The target is the ATPase component of an ABC superfamily urea carboxylase-associated transporter, possibly just one domain of it.

Target sequence: MALLELKNIEKHYGDQVVLERLNVSVEEGEFVSIVGASGCGKTTFLKMLLGTESATKGEFLLDGQPISQEPDAQRGVVFQRYSVFPHLTVIGNVMLAEEFSTARWLGRVWGKKRHDIRERARAMLDQVGLLPAQNKYPHQLSGGMQQRLALAQALMKQPRILLLDEPFGALDPGIRNEMHLLISDLWERHRLTIFMITHDLKEGFSLGSRLWVFDKVRHDPQAPDRWGASITYDIPLDKKPAGKAPLNPALSQRENPELDQYPLLRERVRAS

Starting binder: MLSKEEEKRLLKNMKDFKGLIKLAREEGDSEEELEEMREKMIRILKRRFPDAEDEVFEEFDKSLN

Modelled complex:
Amino acid sequence: MALLELKNIEKHYGDQVVLERLNVSVEEGEFVSIVGASGCGKTTFLKMLLGTESATKGEFLLDGQPISQEPDAQRGVVFQRYSVFPHLTVIGNVMLAEEFSTARWLGRVWGKKRHDIRERARAMLDQVGLLPAQNKYPHQLSGGMQQRLALAQALMKQPRILLLDEPFGALDPGIRNEMHLLISDLWERHRLTIFMITHDLKEGFSLGSRLWVFDKVRHDPQAPDRWGASITYDIPLDKKPAGKAPLNPALSQRENPELDQYPLLRERVRAS
Amino acid sequence: MLSKEEEKRLLKNMKDFKGLIKLAREEGDSEEELEEMREKMIRILKRRFPDAEDEVFEEFDKSLN
């Protein structure tokens, strides 16, 4: 049912309490924006979701199972910094993301398989708007283009969960808006579950399906490390989770006045 | 008519929306931006809780100021 469940999560580093009293569930296909002051444990939460950090107390469940402490392909990550091979072209980097997951033991993919990977890589580059730059090298890309490359690399692994850490921080306003539309399109198209950290509250409220505000409920100025941050506000947004589109044309019209003319159909829609 | 579970979720959403408006105001958002947020919040609540009475949403809207 829920993709992710946190039950009474705490995270400590020695005497420092970073996170406390996290109690939340996330359905598959949600786009959760995460805001909060610097140092409020947003990145610590992402690290726990990645499996590079473990909770100090509580249960951190993925698909009803304790979350793996090892990285896997199901959890794609896009930080502001990228892992790219500077000696490979843009398309070479995108192809390599899938080649590592497919032929890692053998080191090389066969001719027809390599052709198929190339075509998927070209399609991915087209989706992120980088196809014209496919033969460029990473150092020839602008910051916005490098971000698009990072997205393409992450998506080639077909992740269920995409983690975005400040994905728009260095972008000009016009490019930022283009990236907002792109992320929303990729979210819906790939039926992703997304967690995105941003410092911009308006950005967090405008994107995706859900907004979390991380903040300290309890604070002691004389002992600032005594209490951790929690999810203070958990805000639903306009957009429905990816993959939750209406199953039935009648459901997509349930807010339509014409549906009011069919009380039996309307009743069935409400009951389901 | 809202179930007890739906009523709890509505009240929680309303509390959290009030908290977010307060944060946006403290961050210096303009009155126009706050109004857009309020309108979106009301729209979200009506969509998620279609059986709630209109008076509930009117009282909530006033509480957002």

All structures and binding effects here are computed rather than measured, and may be mistaken.

## Mutant 1: K4R, R9Q

Binder residues K4 and R9, both in helix 1, have no lasting target contact. For this pair of substitutions, predicted binding is higher, and the mutant becomes the baseline. R4 grazes target E255, while Q9 stays free. The pose shifts and binder L11 meets target L265, which may contribute to the gain.

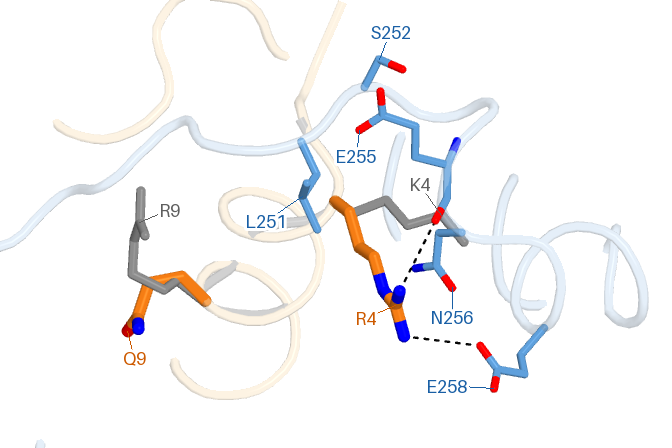
K4R and R9Q near target E255, N256 and E258, with old side chains in gray, new ones in orange and target residues in blue. Each close-up shows one of several predicted models, with close polar atoms joined by dashes; the text counts only contacts that most of the models share.

## Mutant 2: M1N, L10V, L23I

Binder L23, in helix 1, rests on target Y233; M1 and L10 make no steady contact. This variant is predicted to bind more weakly than the baseline. I23 still meets Y233 and the other positions remain free, so contacts offer no explanation. Valine and isoleucine branch close to the backbone and may suit the helix less well than leucine.

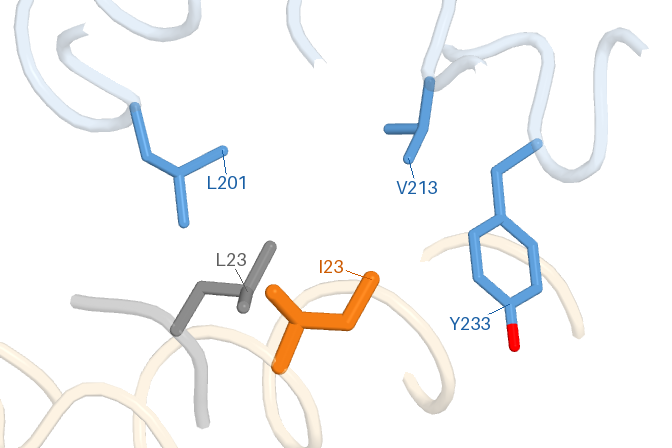
L23I with target L201, V213 and Y233.

## Mutant 3: S3I, F17V, E53Y

Binder F17, in helix 1, lies against target I235 and P236, while loop residues S3 and E53 are unengaged. The substitutions are predicted to loosen binding. V17 only brushes I235, Y53 reaches target R268, and I3 stays free. In the shifted pose, binder L23 trades target Y233 for L201, and binder M41 reaches I235. Valine may be too small to cover the hydrophobic patch beneath the old ring.

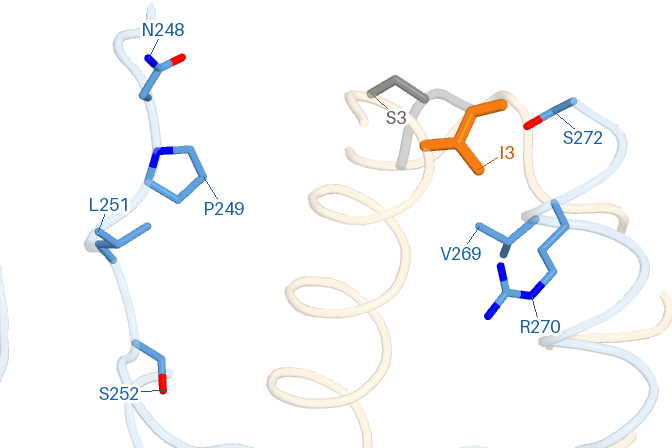
S3I with target N248, P249, V269 and R270.

## Mutant 4: E55D, F57H

Neither E55 nor F57, in binder helix 3, holds a target contact. For this mutant, computed binding is lower. The replacements make no contact either, but the pose moves and binder L11 leaves target L265. Phenylalanine might support the binder's own fold better than the more polar histidine.

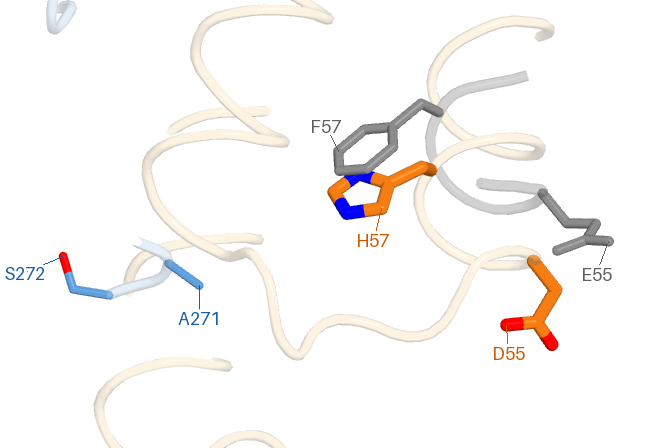
E55D and F57H with target A271 and S272.

## Mutant 5: L11D, R43A

Binder L11 sits against target L265, and binder R43, in helix 2, forms a salt bridge with target D238. The variant is expected to bind more weakly than the baseline. Both contacts vanish and the binder adopts a different pose. Aspartate is a poor partner for leucine, and alanine cannot pair with a charge, so either could be responsible.

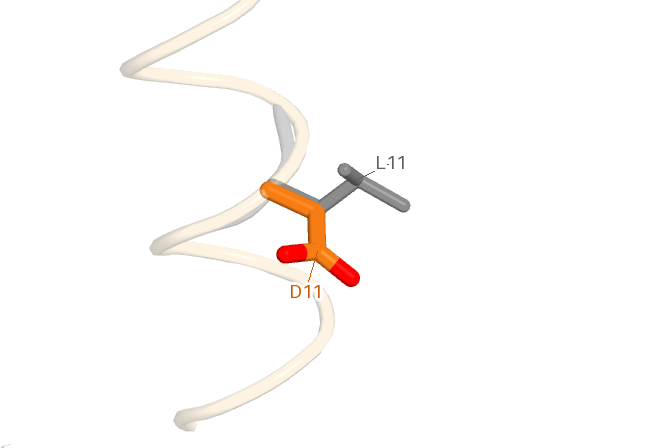
L11D, with the old binder overlaid on the new pose and no target residue close enough to draw.

## Mutant 6: E5Q, E53K, E58G

Binder E5 grazes target A250; E53 and E58 have no stable partner. The prediction leaves this binder holding the target about as tightly, and the baseline stays. None of the new residues engages the target. Binder L11 slips off target L265 as the pose shifts, suggesting that this contact is dispensable.

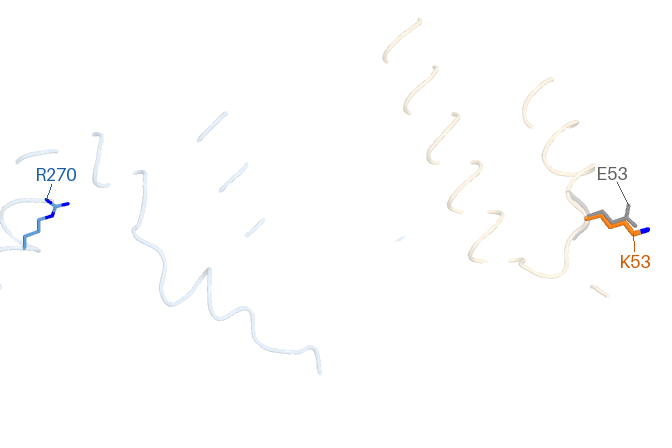
E53K with target R270.

## Mutant 7: F49A, E58R

Binder F49, in the loop after helix 2, leans on target L247, while E58 is free. For these substitutions, predicted binding is lower. Neither A49 nor R58 contacts the target, and the pose shifts. Removing the large ring plausibly costs hydrophobic packing, though its effect is not isolated.

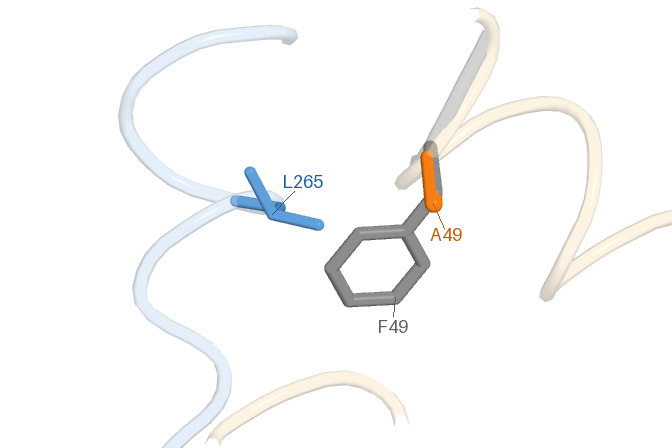
F49A with target L265.

## Mutant 8: L23I, F57R

Binder L23 rests on target Y233, and F57 has no steady target contact. This variant is expected to bind far more weakly than the baseline. I23 keeps Y233, R57 finds no partner, and binder L11 loses target L265. These small differences hardly explain the drop; a charge at position 57 may disturb the binder's internal packing.

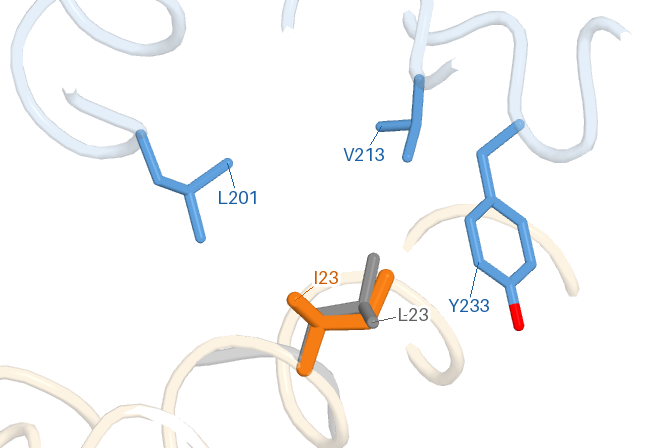
L23I with target L201, V213 and Y233.

## Mutant 9: E6S, D16Q, F60Y

Binder D16, in helix 1, lies against target Y233 and hydrogen-bonds to the backbone of target D234. Binder E6 brushes target L247, and F60 is unengaged. Predicted binding becomes much looser. No reliable pose emerges, so the new contacts are unknown. One possibility is that the longer, neutral glutamine cannot replace aspartate at the edge of the target's strand.

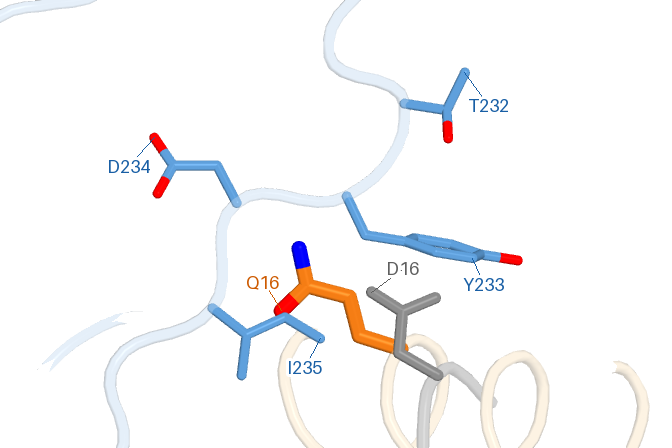
D16Q with target T232, Y233, D234 and I235.

## Mutant 10: L11R, F17Y

Binder L11 contacts target L265, and binder F17 covers target I235 and P236. For this pair, modelled binding is lower. R11 has no steady partner. Y17 retains the packing and adds a hydrogen bond to the P236 backbone, but the pose shifts and binder I44 loses P236. The hydroxyl may displace neighboring packing, or a charge may be unwelcome at position 11, as mutant 5 also suggests.

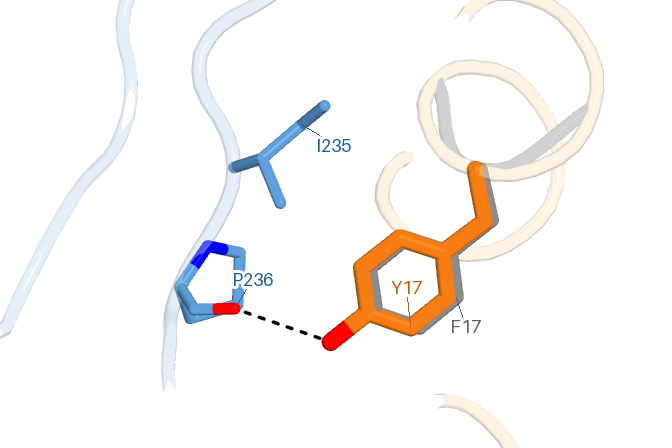
F17Y with target I235 and P236.

## Mutant 11: R47K, E59N

Binder R47, in helix 2, hydrogen-bonds to the backbone of target D238, while E59 is free. The variant is expected to bind on par with the baseline, which is kept. Neither replacement touches the target steadily. As the pose shifts, binder L11 loses target L265, and binder F17 and I44 lose target P236. The contacts do not explain why these losses are tolerated.

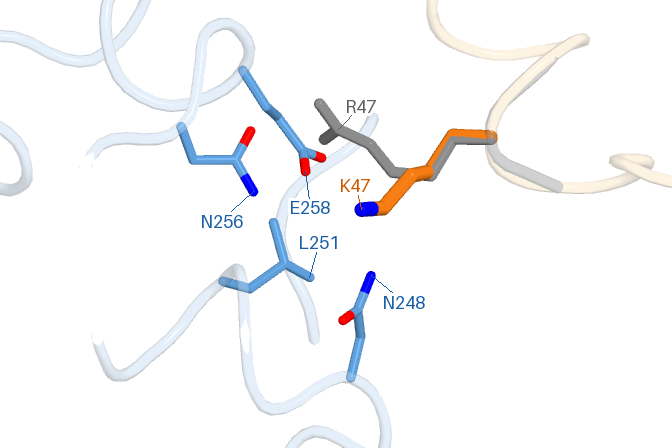
R47K with target N248, L251, N256 and E258.

## Mutant 12: R4K, G19A

In binder helix 1, R4 grazes target E255 and G19 grazes target Y233. The substitutions are predicted to loosen binding greatly. K4 is free, while A19 presses on Y233. The shifted binder gains a salt bridge from K15 to target E258 and contacts with target F205 and S206. However, binder D16 loses its bond to target D234, and binder N13 and F17 leave target P236. The added methyl may push the helix out of register with the strand.

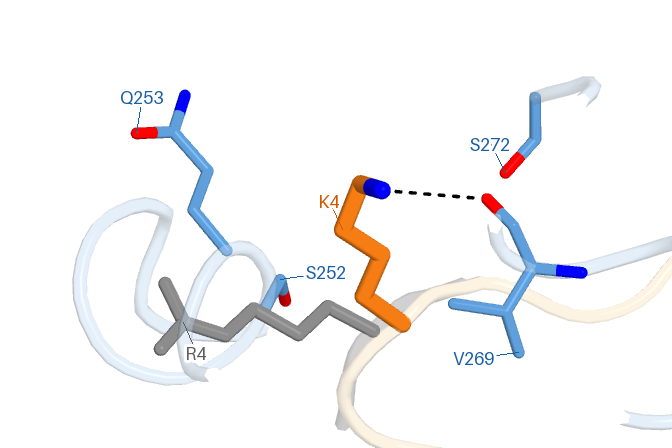
R4K with target S252, Q253, V269 and S272.

## Mutant 13: E7A, L11A, K15R

Along binder helix 1, E7 touches target V269, L11 touches target L265, and K15 is unengaged. For this trio, predicted binding is higher, making it the new baseline. A7 now meets L265, A11 fits against target E258 and L259, and R15 forms a salt bridge with E258. In the shifted pose, binder M1 also reaches target R268, V269 and R270. Small side chains may let the helix settle closer while arginine secures it, though no substitution can be credited alone.

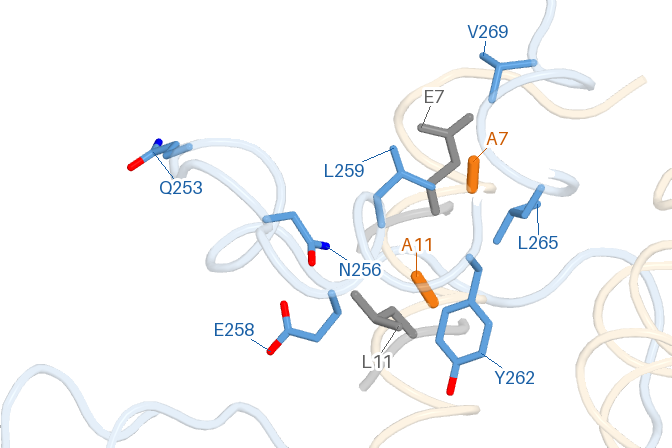
L11A and E7A with target E258, L259, L265 and V269.

## Mutant 14: M41Q, D51G

Binder M41, in helix 2, rests on target F205, and binder loop residue D51 forms a salt bridge with target K244. This variant is predicted to bind more strongly, and it replaces the baseline. Q41 hydrogen-bonds to the backbone of target P236, while G51 is free. Binder F17 moves from P236 to F205, and binder R48 bonds to the backbone of target L237. Binder R43 loses its bridge to target D238, and binder M1 leaves target V269. The new backbone bonds may outweigh the lost charge pairs.

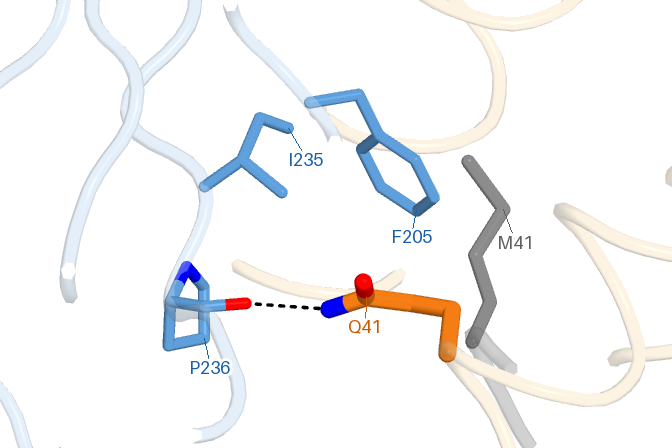
M41Q with target F205, I235 and P236.

## Mutant 15: R15K, D16N

Binder R15 packs and pairs with target E258 and has a backbone hydrogen bond with target Y262. Binder D16 holds target Y233 and D234. These conservative substitutions are predicted to leave binding far looser. N16 preserves its contacts, but K15 retains only the packing on E258. Arginine's broad charged tip may matter here, although aspartate's lost charge could also contribute.

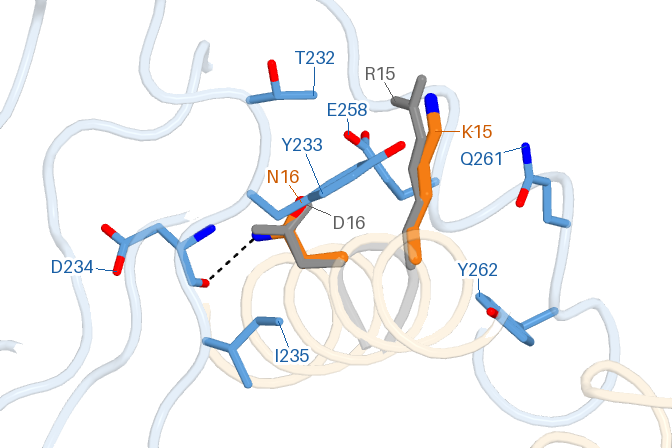
D16N and R15K with target Y233, D234, E258 and Y262.

## Mutant 16: L23I, F57L, E59Q

Binder L23 rests on target Y233, and F57 is free. Binder E59, in helix 3, now lies against target Y262 and L264 and hydrogen-bonds to the L264 backbone. For this mutant, computed binding is lower. I23 keeps Y233, but L57 and Q59 have no partners. The pose shifts: binder R48 bonds to target S209, while binder A7 and L10 leave target L265 and binder A11 leaves target E258. E59 may have become an anchor since mutant 11, where replacing it was tolerated.

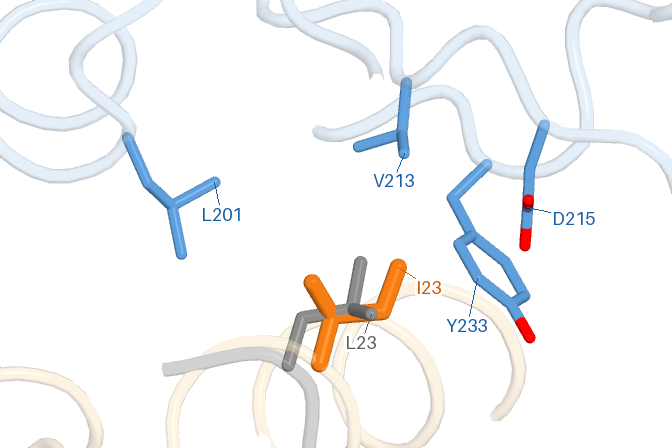
L23I with target L201, V213, D215 and Y233.

## What the predictions favor

The best design is mutant 14, carrying K4R, R9Q, E7A, L11A, K15R, M41Q and D51G. It is predicted to bind far better than the start, with a confidently modelled interface.

Final binder: MLSREEAKQLAKNMRDFKGLIKLAREEGDSEEELEEMREKQIRILKRRFPGAEDEVFEEFDKSLN

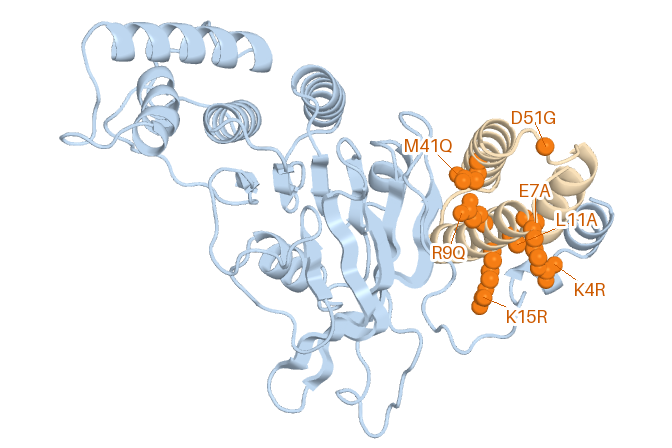
The final complex, with the target pale blue, the binder pale orange and changed side chains as orange spheres.

The predictions favor hydrophobic cover for target L201, F205, L211 and I235, supplied by binder F17, L20 and M37. Beside this patch, they favor polar groups that reach the target's backbone: binder D16 to D234, Q41 to P236 and R48 to L237. Against the target's C-terminal helices, they favor alanine at binder positions 7 and 11, arginine at 15 facing target E258, and glutamate at 59 by target L264. Binder E33, R47 and E53 add salt bridges to target K202, D238 and R268, though the last two positions tolerated substitution earlier.

Because substitutions came in groups, the cautions are tentative. The predictions argue against charge at binder position 11, against replacing D16, F17 or F49, and against enlarging G19. They also favor keeping L23 and F57, since every mutant altering either fared worse, even though F57 has no steady target contact.